# Antibody Fv mutations against a DUF7683 domain-containing protein

The target was a DUF7683 domain-containing protein from Nocardiopsaceae.

Target sequence: MSLRREVCGYDRETEWQVWSTPIDEESARSLARLLDTGDDEDLVFVYSLEGRALEEAARLAGFRPRPDREYTLEAFAPGT

Starting Fv, numbered sequentially along each chain: VH: QITLKESGPTLVKPTQTLTLTCTFSGFPFNVRSLKLSWIRQPPGKALEWLASISSDDDKSYNPSLKSRLTVTKDTSKNQVVLTMTNMDPVDTATYYCARRNMHYFDYWGQGTLVTVSS VL: DIQMTQSPSSLSTSVGDRVTITCRASQDINRRLAWYQQKPGKAPKLLIYDIVMLYSGVASRFSGSGSGTDFTFTISSLQPEDVATYFCQQGVPLPRTFGQGTKLEIK

This is the structural model for those sequences.
Amino acid sequence: MSLRREVCGYDRETEWQVWSTPIDEESARSLARLLDTGDDEDLVFVYSLEGRALEEAARLAGFRPRPDREYTLEAFAPGT
Amino acid sequence: QITLKESGPTLVKPTQTLTLTCTFSGFPFNVRSLKLSWIRQPPGKALEWLASISSDDDKSYNPSLKSRLTVTKDTSKNQVVLTMTNMDPVDTATYYCARRNMHYFDYWGQGTLVTVSS
Amino acid sequence: DIQMTQSPSSLSTSVGDRVTITCRASQDINRRLAWYQQKPGKAPKLLIYDIVMLYSGVASRFSGSGSGTDFTFTISSLQPEDVATYFCQQGVPLPRTFGQGTKLEIK
Repeated sequence: MSLRREVCGYDRETEWQVWSTPIDEESARSLARLLDTGDDEDLVFVYSLEGRALEEAARLAGFRPRPDREYTLEAFAPGT
Repeated sequence: QITLKESGPTLVKPTQTLTLTCTFSGFPFNVRSLKLSWIRQPPGKALEWLASISSDDDKSYNPSLKSRLTVTKDTSKNQVVLTMTNMDPVDTATYYCARRNMHYFDYWGQGTLVTVSS
Repeated sequence: DIQMTQSPSSLSTSVGDRVTITCRASQDINRRLAWYQQKPGKAPKLLIYDIVMLYSGVASRFSGSGSGTDFTFTISSLQPEDVATYFCQQGVPLPRTFGQGTKLEIK
């Protein structure tokens, strides 16, 4: 297994990424149960984190959501 | 299956206002990272993003055209509407409705050619 | 605005050849680079996102690479159905901007 996983935060007004934190594979898989992942078995797509999914991501990755941000679960190839 | 379809006039005279409608289906439009977007392509030229709208009515516009553009939505009809004022022959292009999934446009309508001519 | 510049503007090669197209961003785009295929008279189709990630249903002969401001799109073995215009797009700030395209033809 070689994908890096992050929770990413974006400024709502500018859409620039302003923050991220790593999240481990077990936590990302647990979070996926709250997301509509369809047939994305490797969880390689971008997923919006809102409501309960955001609350759970905050608990798992150890951050406090800010109201001026949008959050996502994302996967990256190693070394990117 | 995800579909987007553009409708509206194909011929517009200079100075007139263009109104285009995108009717979409096959996905829930209820997360902010999905934005319905308008993109145009003049014949033989690069694509140019115009405007985007989210399910909670967050709107963004290309700054070079912002004074001429309005994007609205009607979620009960699964429609997004673009209005572009003061049309000029240089605005002749194929206009696409596309879905932006955070960074990239993953689904596109077939496009509609709008010709601006006297 | 971030300018996306592609090279070459057109090229003509043979079936089975390796095809390479480049794209340069006017500033760092934080890995948010996509490649699209547009066949004549059709809407663009997303092929590759985040520099290297192959979109669902896209043939494995398509690939992407690069970092910073310089990016490359490759078709490992050109097929007849690959005749199209290919272009890059940056996905970081607004406005989202596109390269001018590379028209690919078969000799």

All structures and outcomes described here were computed predictions, and none was verified by measurement.

## The loops facing target E15 and E70

The first candidate carried L to Y at light-chain position 94, in CDR-L3, and was predicted to be a tighter binder than the starting design. The leucine had rested against target E15. Tyrosine kept that contact and added a hydrogen bond, while light-chain P93 also reached target E15. A larger ring with a polar tip probably offered this target loop more ways to interact. This candidate became the parent sequence.

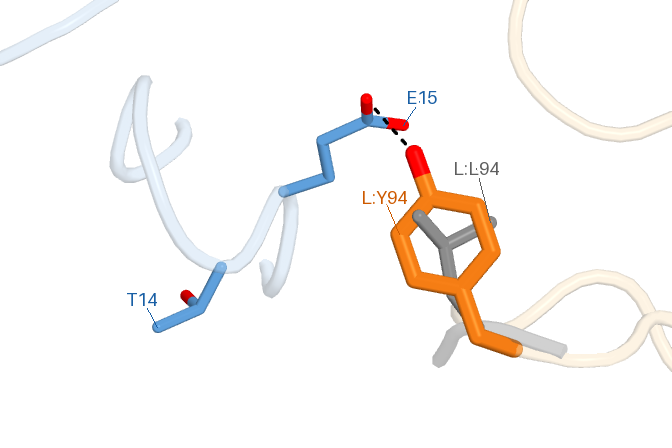
L to Y at light-chain position 94, with the old side chain in gray, the new one in orange, and target T14 and E15 in blue. The close-ups each come from a single predicted structure, whose polar contacts are dashed; the description keeps to bonds found in a majority of the models.

After R to L at heavy-chain position 32 (CDR-H1) and D to F at heavy-chain position 58 (CDR-H2), the predicted affinity was much higher. The arginine had formed a salt bridge with target E70 but sat near the positive target R12. Leucine gave up the bridge, stayed against target E50 and E70, and kept the backbone hydrogen bond to E50. The aspartate had been near the negative target E15, whereas phenylalanine lay across target R12, E13 and E15. Heavy-chain K35 took over the bridge to target E70.

Trading two like-charge pairings for nonpolar contact plausibly explained the gain, though neither mutation could be credited alone. Both were carried into the parent sequence.

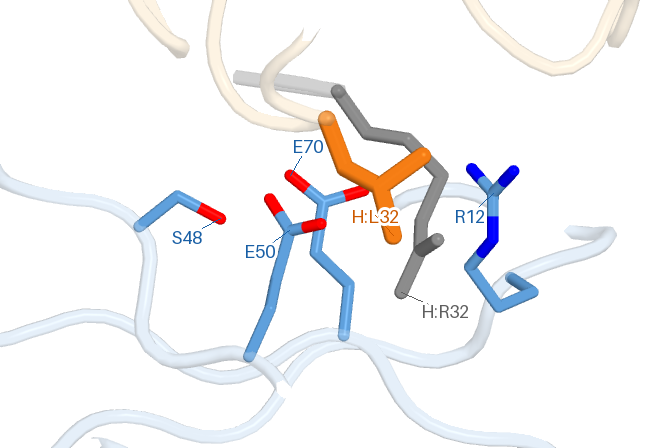
R to L at heavy-chain position 32, with target R12, S48, E50 and E70.

For L to Y at heavy-chain position 32 with S to N at heavy-chain position 60 (CDR-H2), the predicted change in binding was a decrease. Tyrosine reached target Y10 but no longer leaned on target E50. Asparagine only grazed target E15, to which serine had hydrogen-bonded, and heavy-chain K35 lost its bridge to target E70. Either mutation could have been responsible, and neither was kept.

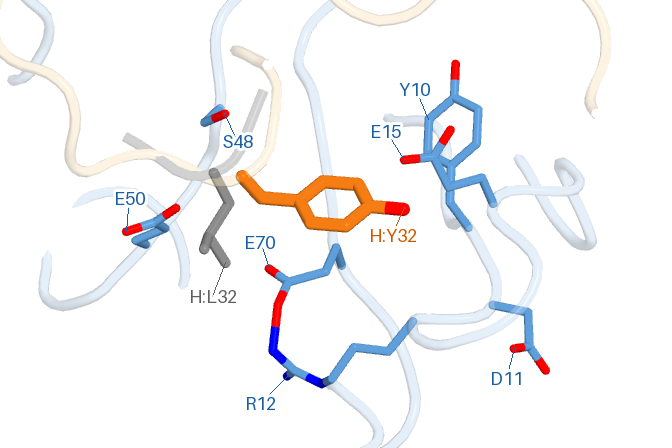
L to Y at heavy-chain position 32, with target residues including Y10, E50 and E70.

With R to K at light-chain position 96, in CDR-L3, the Fv was expected to bind less avidly. Lysine preserved the salt bridge with target E15, but heavy-chain F58 came away from target R12 and E15, and heavy-chain M102 from target E70. Arginine's broad, flat charged group may have positioned the target loop in a way that lysine could not. The arginine stayed.

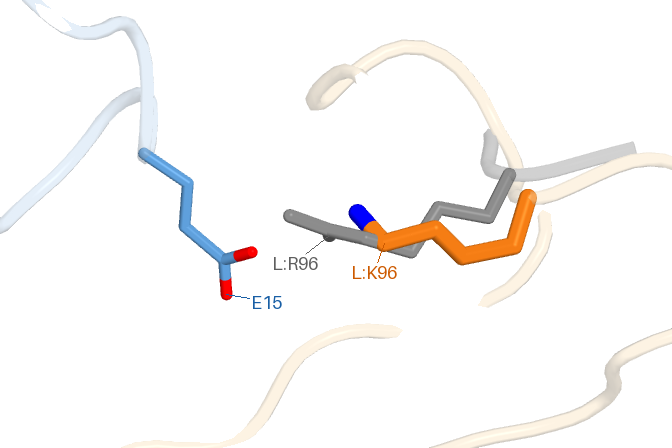
R to K at light-chain position 96, with target E15.

The next candidate combined Y to W at light-chain position 55 (CDR-L2) with Y to L at light-chain position 94, and the computed verdict was detrimental. Neither aromatic residue at position 55 touched the target consistently. The restored leucine made a backbone-to-backbone hydrogen bond with target T14 but lacked tyrosine's bond to target E15. Given the first candidate, this reversal was the likelier cause. Both mutations were dropped.

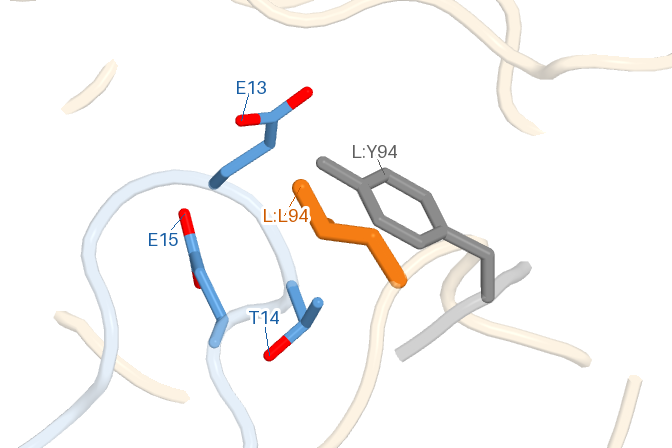
Y to L at light-chain position 94, with target E13, T14 and E15.

## The heavy-chain loops and light-chain position 94

Judged against the parent sequence, V to T at heavy-chain position 31 left the modelled hold on the target neither firmer nor looser. Both of these similarly shaped side chains only brushed target S48 and E50, so the hydroxyl added to CDR-H1 apparently found nothing useful to do. Valine was retained.

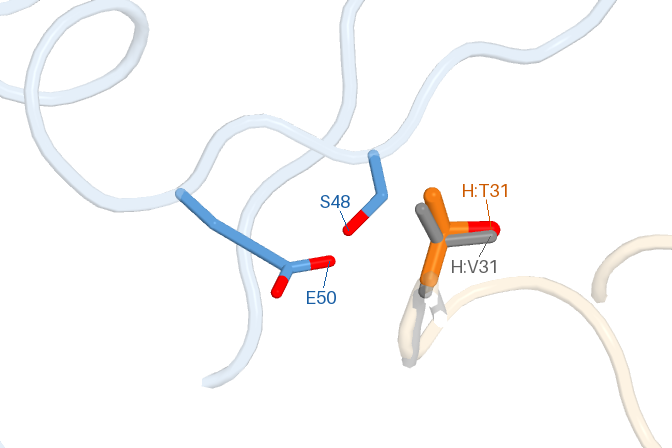
V to T at heavy-chain position 31, with target S48 and E50.

F to D at heavy-chain position 58 was evaluated with N to F at heavy-chain position 101 (CDR-H3), and the result was predicted to be a far looser binder. In the parent sequence, heavy-chain F58 had covered target R12, E13 and E15, and heavy-chain N101 had hydrogen-bonded to the backbone of target V46. This candidate could not be placed reliably on the target, so its contacts were unknown. Returning an acid to a glutamate-rich loop and replacing a small polar group with a bulky ring could each have hurt. Neither was adopted.

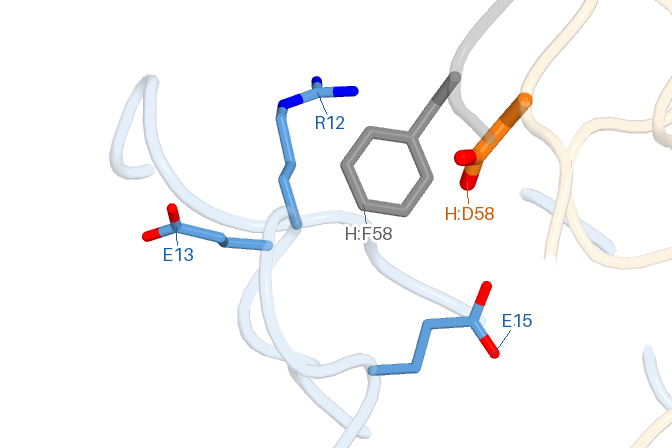
F to D at heavy-chain position 58, with target R12, E13 and E15.

After L to D at heavy-chain position 32 and Y to V at light-chain position 94, the computed affinity was lower. Aspartate gained a salt bridge with target R12 but put a negative charge beside target E50, where leucine had been neutral. The short valine made no lasting contact, giving up tyrosine's hold on target T14 and E15. The new bridge seemingly did not cover these costs, and the parent sequence stood.

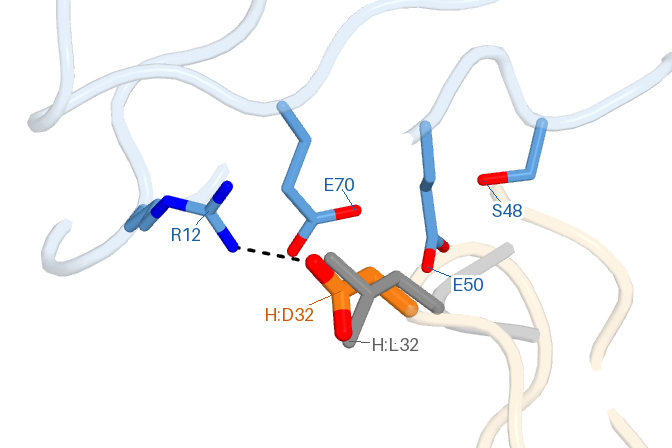
L to D at heavy-chain position 32, with target R12, S48, E50 and E70.

For S to R at heavy-chain position 54 (CDR-H2) with Y to I at light-chain position 94, the predicted change in binding was a large decrease. Serine had scarcely reached target R12, whereas arginine bonded to its backbone and paired with target E70. However, isoleucine met target W16 instead of T14 and E15, and heavy-chain F58 lost contact with target R12 and E15. The fit along this target loop was probably disturbed, by one mutation or both. The pair was discarded.

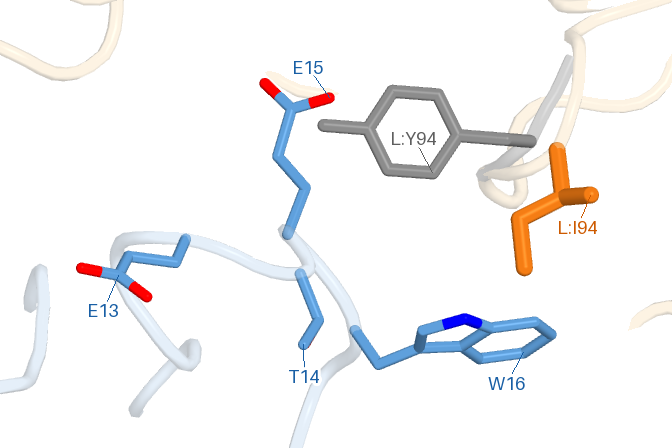
Y to I at light-chain position 94, with target E13, T14, E15 and W16.

## Around target F45, E15 and W16

With Y to W at light-chain position 55 alone, the Fv was expected to bind much as before. This time tryptophan settled against target F45, a contact that tyrosine had lacked, but it brought no clear benefit and was not kept. The result also pointed to light-chain position 94 as the source of the loss when the two positions had been mutated together.

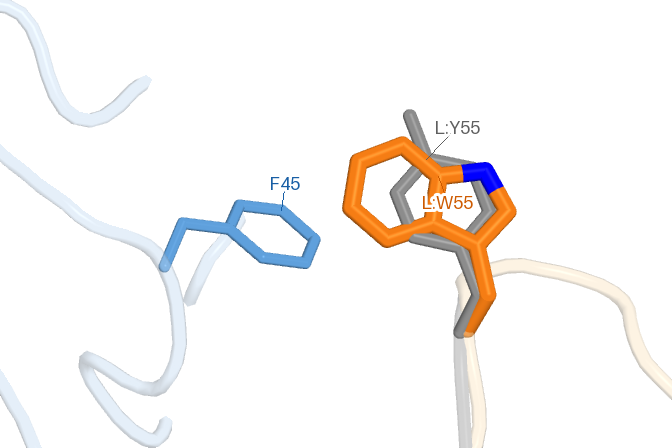
Y to W at light-chain position 55, with target F45.

Another candidate paired S to D at heavy-chain position 60 with V to A at light-chain position 92 (CDR-L3), and the computed verdict was strongly detrimental. Aspartate replaced serine's hydrogen bond to target E15 with a like charge beside it, and heavy-chain F58 also lost that glutamate. Alanine still touched target W16, as valine had. Repulsion from target E15 was the more plausible cause, although it was not tested separately. Neither mutation went forward.

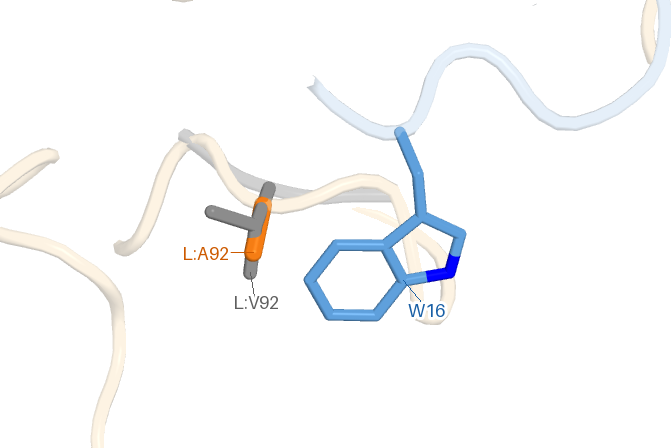
V to A at light-chain position 92, with target W16.

Relative to the parent sequence, P to L at light-chain position 93 with Y to D at light-chain position 94 made the modelled hold far looser. The proline had nestled against target E15 and W16, with a backbone hydrogen bond to W16, and the tyrosine had engaged target T14 and E15. No trustworthy arrangement of the new complex emerged. Losing proline's rigidity and placing an acid near target E15 were both possible reasons. The parent sequence was unchanged.

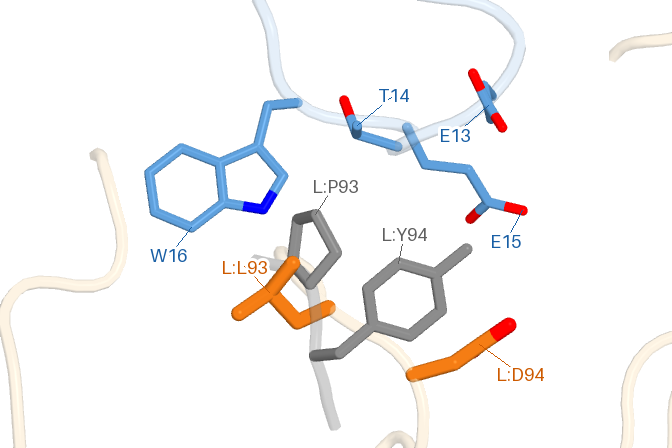
P to L at light-chain position 93 and Y to D at light-chain position 94, with target E13 through W16.

## CDR-H1 and CDR-H3

S to A at heavy-chain position 33 was evaluated next, and the result was predicted to be about as tight a binder as the parent sequence. Alanine kept serine's contact with target S48 and added a backbone hydrogen bond to target E70. The hydroxyl therefore seemed dispensable, but removing it brought no clear gain, and serine remained.

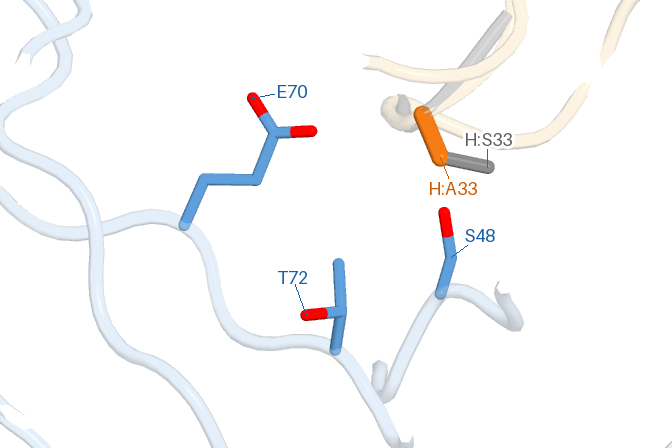
S to A at heavy-chain position 33, with target S48, E70 and T72.

After L to H at heavy-chain position 32, the predicted affinity was lower. Histidine made the same contacts with target E50 and E70 as leucine, so these did not explain the loss. Nearby, target E70 lost its contact with heavy-chain M102 and lay close to the like-charged heavy-chain D56. Leucine may have supported a better arrangement around that glutamate, and it was retained.

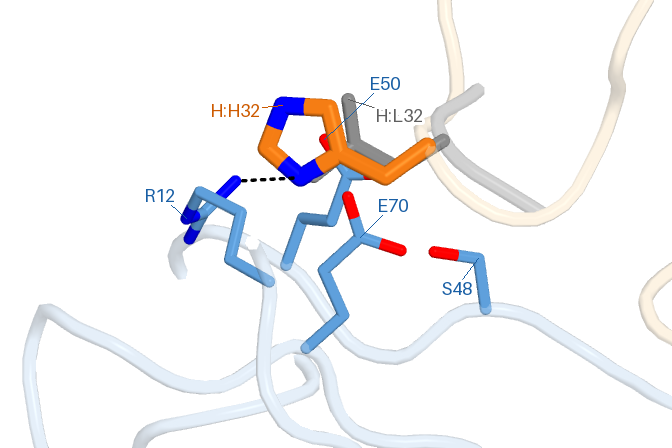
L to H at heavy-chain position 32, with target R12, S48, E50 and E70.

For V to S at heavy-chain position 31 with H to Q at heavy-chain position 103 (CDR-H3), the computed change in binding was a decrease. Position 31 stayed at the fringe of the interface. Glutamine kept histidine's hydrogen bond to target Y10 but not its close packing there, and heavy-chain M102 drew away from target V46 and E70. Loss of the histidine ring was the likelier explanation, though it was not isolated. Both mutations were set aside.

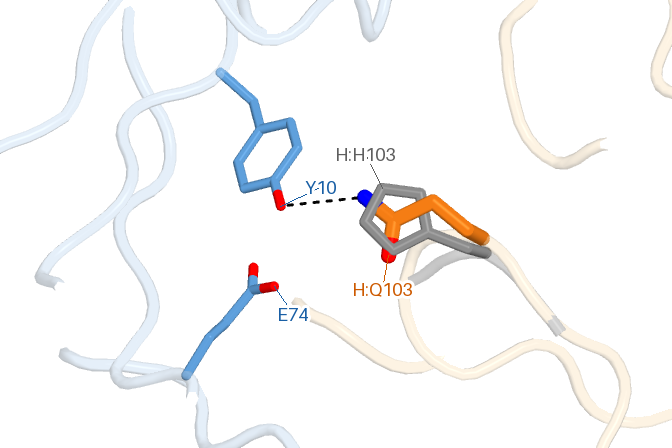
H to Q at heavy-chain position 103, with target Y10 and E74.

## The light-chain loops beside target W16 and E74

With V to L at light-chain position 92, the Fv was expected to bind about as avidly as before. Leucine lay against target W16, as valine had. Light-chain Y94 exchanged its contacts with target T14 and E15, including the hydrogen bond, for one with target W16. This suggested that the tyrosine's value did not rest on that bond alone. The parent sequence kept valine.

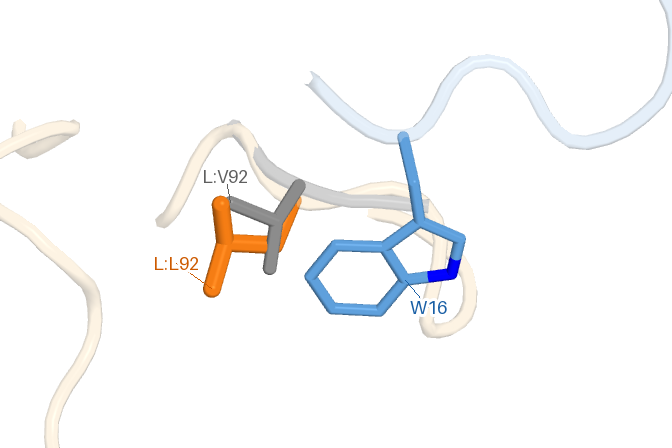
V to L at light-chain position 92, with target W16.

A further candidate carried R to L at light-chain position 32, in CDR-L1, and the computed verdict was strongly detrimental. Arginine had formed a salt bridge with target E74, hydrogen-bonded to target Y10 and Q17, and rested on target F76. Leucine sustained none of this, and the neighbouring light-chain R31 lost its bridge to target E6. The site appeared to need arginine's reach, charge and hydrogen-bond donors, and the mutation was rejected.

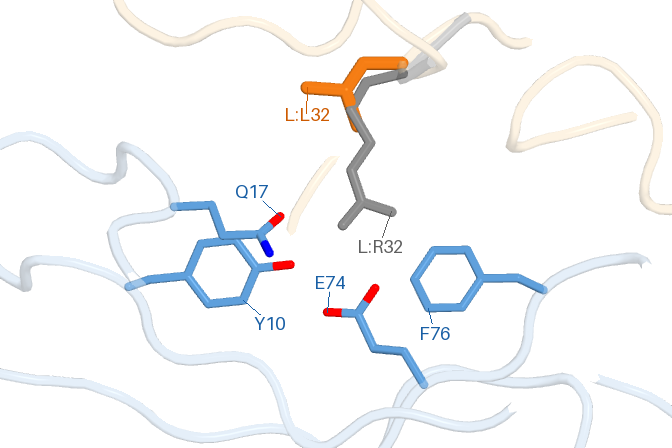
R to L at light-chain position 32, with target Y10, Q17, E74 and F76.

Compared with the parent sequence, P to F at light-chain position 93 gave a far looser predicted hold. Phenylalanine still touched target W16 but lost proline's backbone hydrogen bond to it and the contact with target E15. Light-chain Y94 also lost target T14 and its bond to target E15. Proline probably held CDR-L3 in a shape that matched the target loop, which would also fit the earlier candidate with leucine here. The proline stayed.

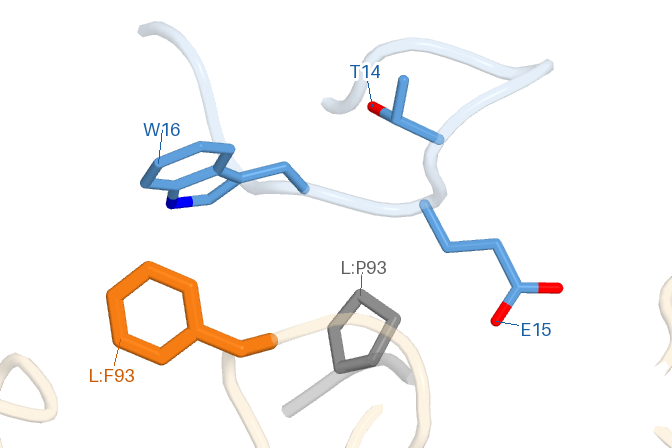
P to F at light-chain position 93, with target T14, E15 and W16.

## The interface as a whole

The best design was the second candidate, which was predicted to bind far better than the starting Fv. It carried L to Y at light-chain position 94, R to L at heavy-chain position 32 and D to F at heavy-chain position 58.

Final Fv: VH: QITLKESGPTLVKPTQTLTLTCTFSGFPFNVLSLKLSWIRQPPGKALEWLASISSDDFKSYNPSLKSRLTVTKDTSKNQVVLTMTNMDPVDTATYYCARRNMHYFDYWGQGTLVTVSS VL: DIQMTQSPSSLSTSVGDRVTITCRASQDINRRLAWYQQKPGKAPKLLIYDIVMLYSGVASRFSGSGSGTDFTFTISSLQPEDVATYFCQQGVPYPRTFGQGTKLEIK

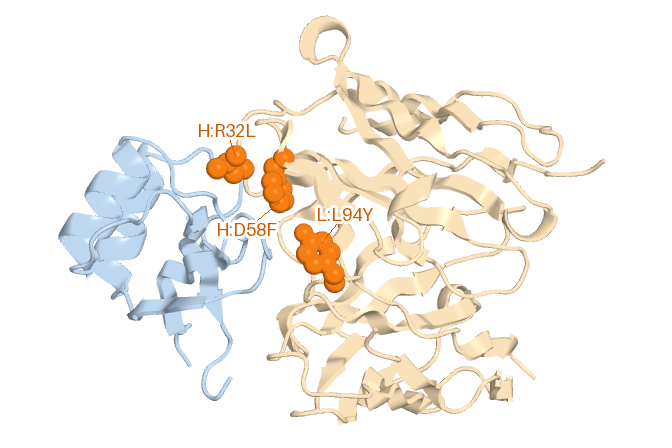
The whole final complex, with the target in pale blue, the binder in pale orange, and the side chains that differ from the start as orange spheres.

Along the target loop from R12 to W16, the predictions favored aromatic residues at heavy-chain position 58 and light-chain position 94, with proline at light-chain position 93. Target E15 was best surrounded by positive charges and hydrogen-bond donors: heavy-chain R100 and S60, and light-chain R96, for which lysine was a poorer substitute.

Elsewhere, they favored arginine at light-chain position 32 against target E74 and Y10, and a nonpolar leucine at heavy-chain position 32 against target E50 and E70. Heavy-chain N101, M102 and H103 supplied hydrogen bonds and packing around target V46 and Y10, although none was mutated alone. Heavy-chain positions 31 and 33 and light-chain positions 55 and 92 tolerated conservative mutations without gain.

The predictions argued against acids near target E15, aliphatic residues at light-chain position 94, and replacing light-chain R32 or P93. They also gave no reward for a new salt bridge when existing contacts with the target loop were lost in the same candidate.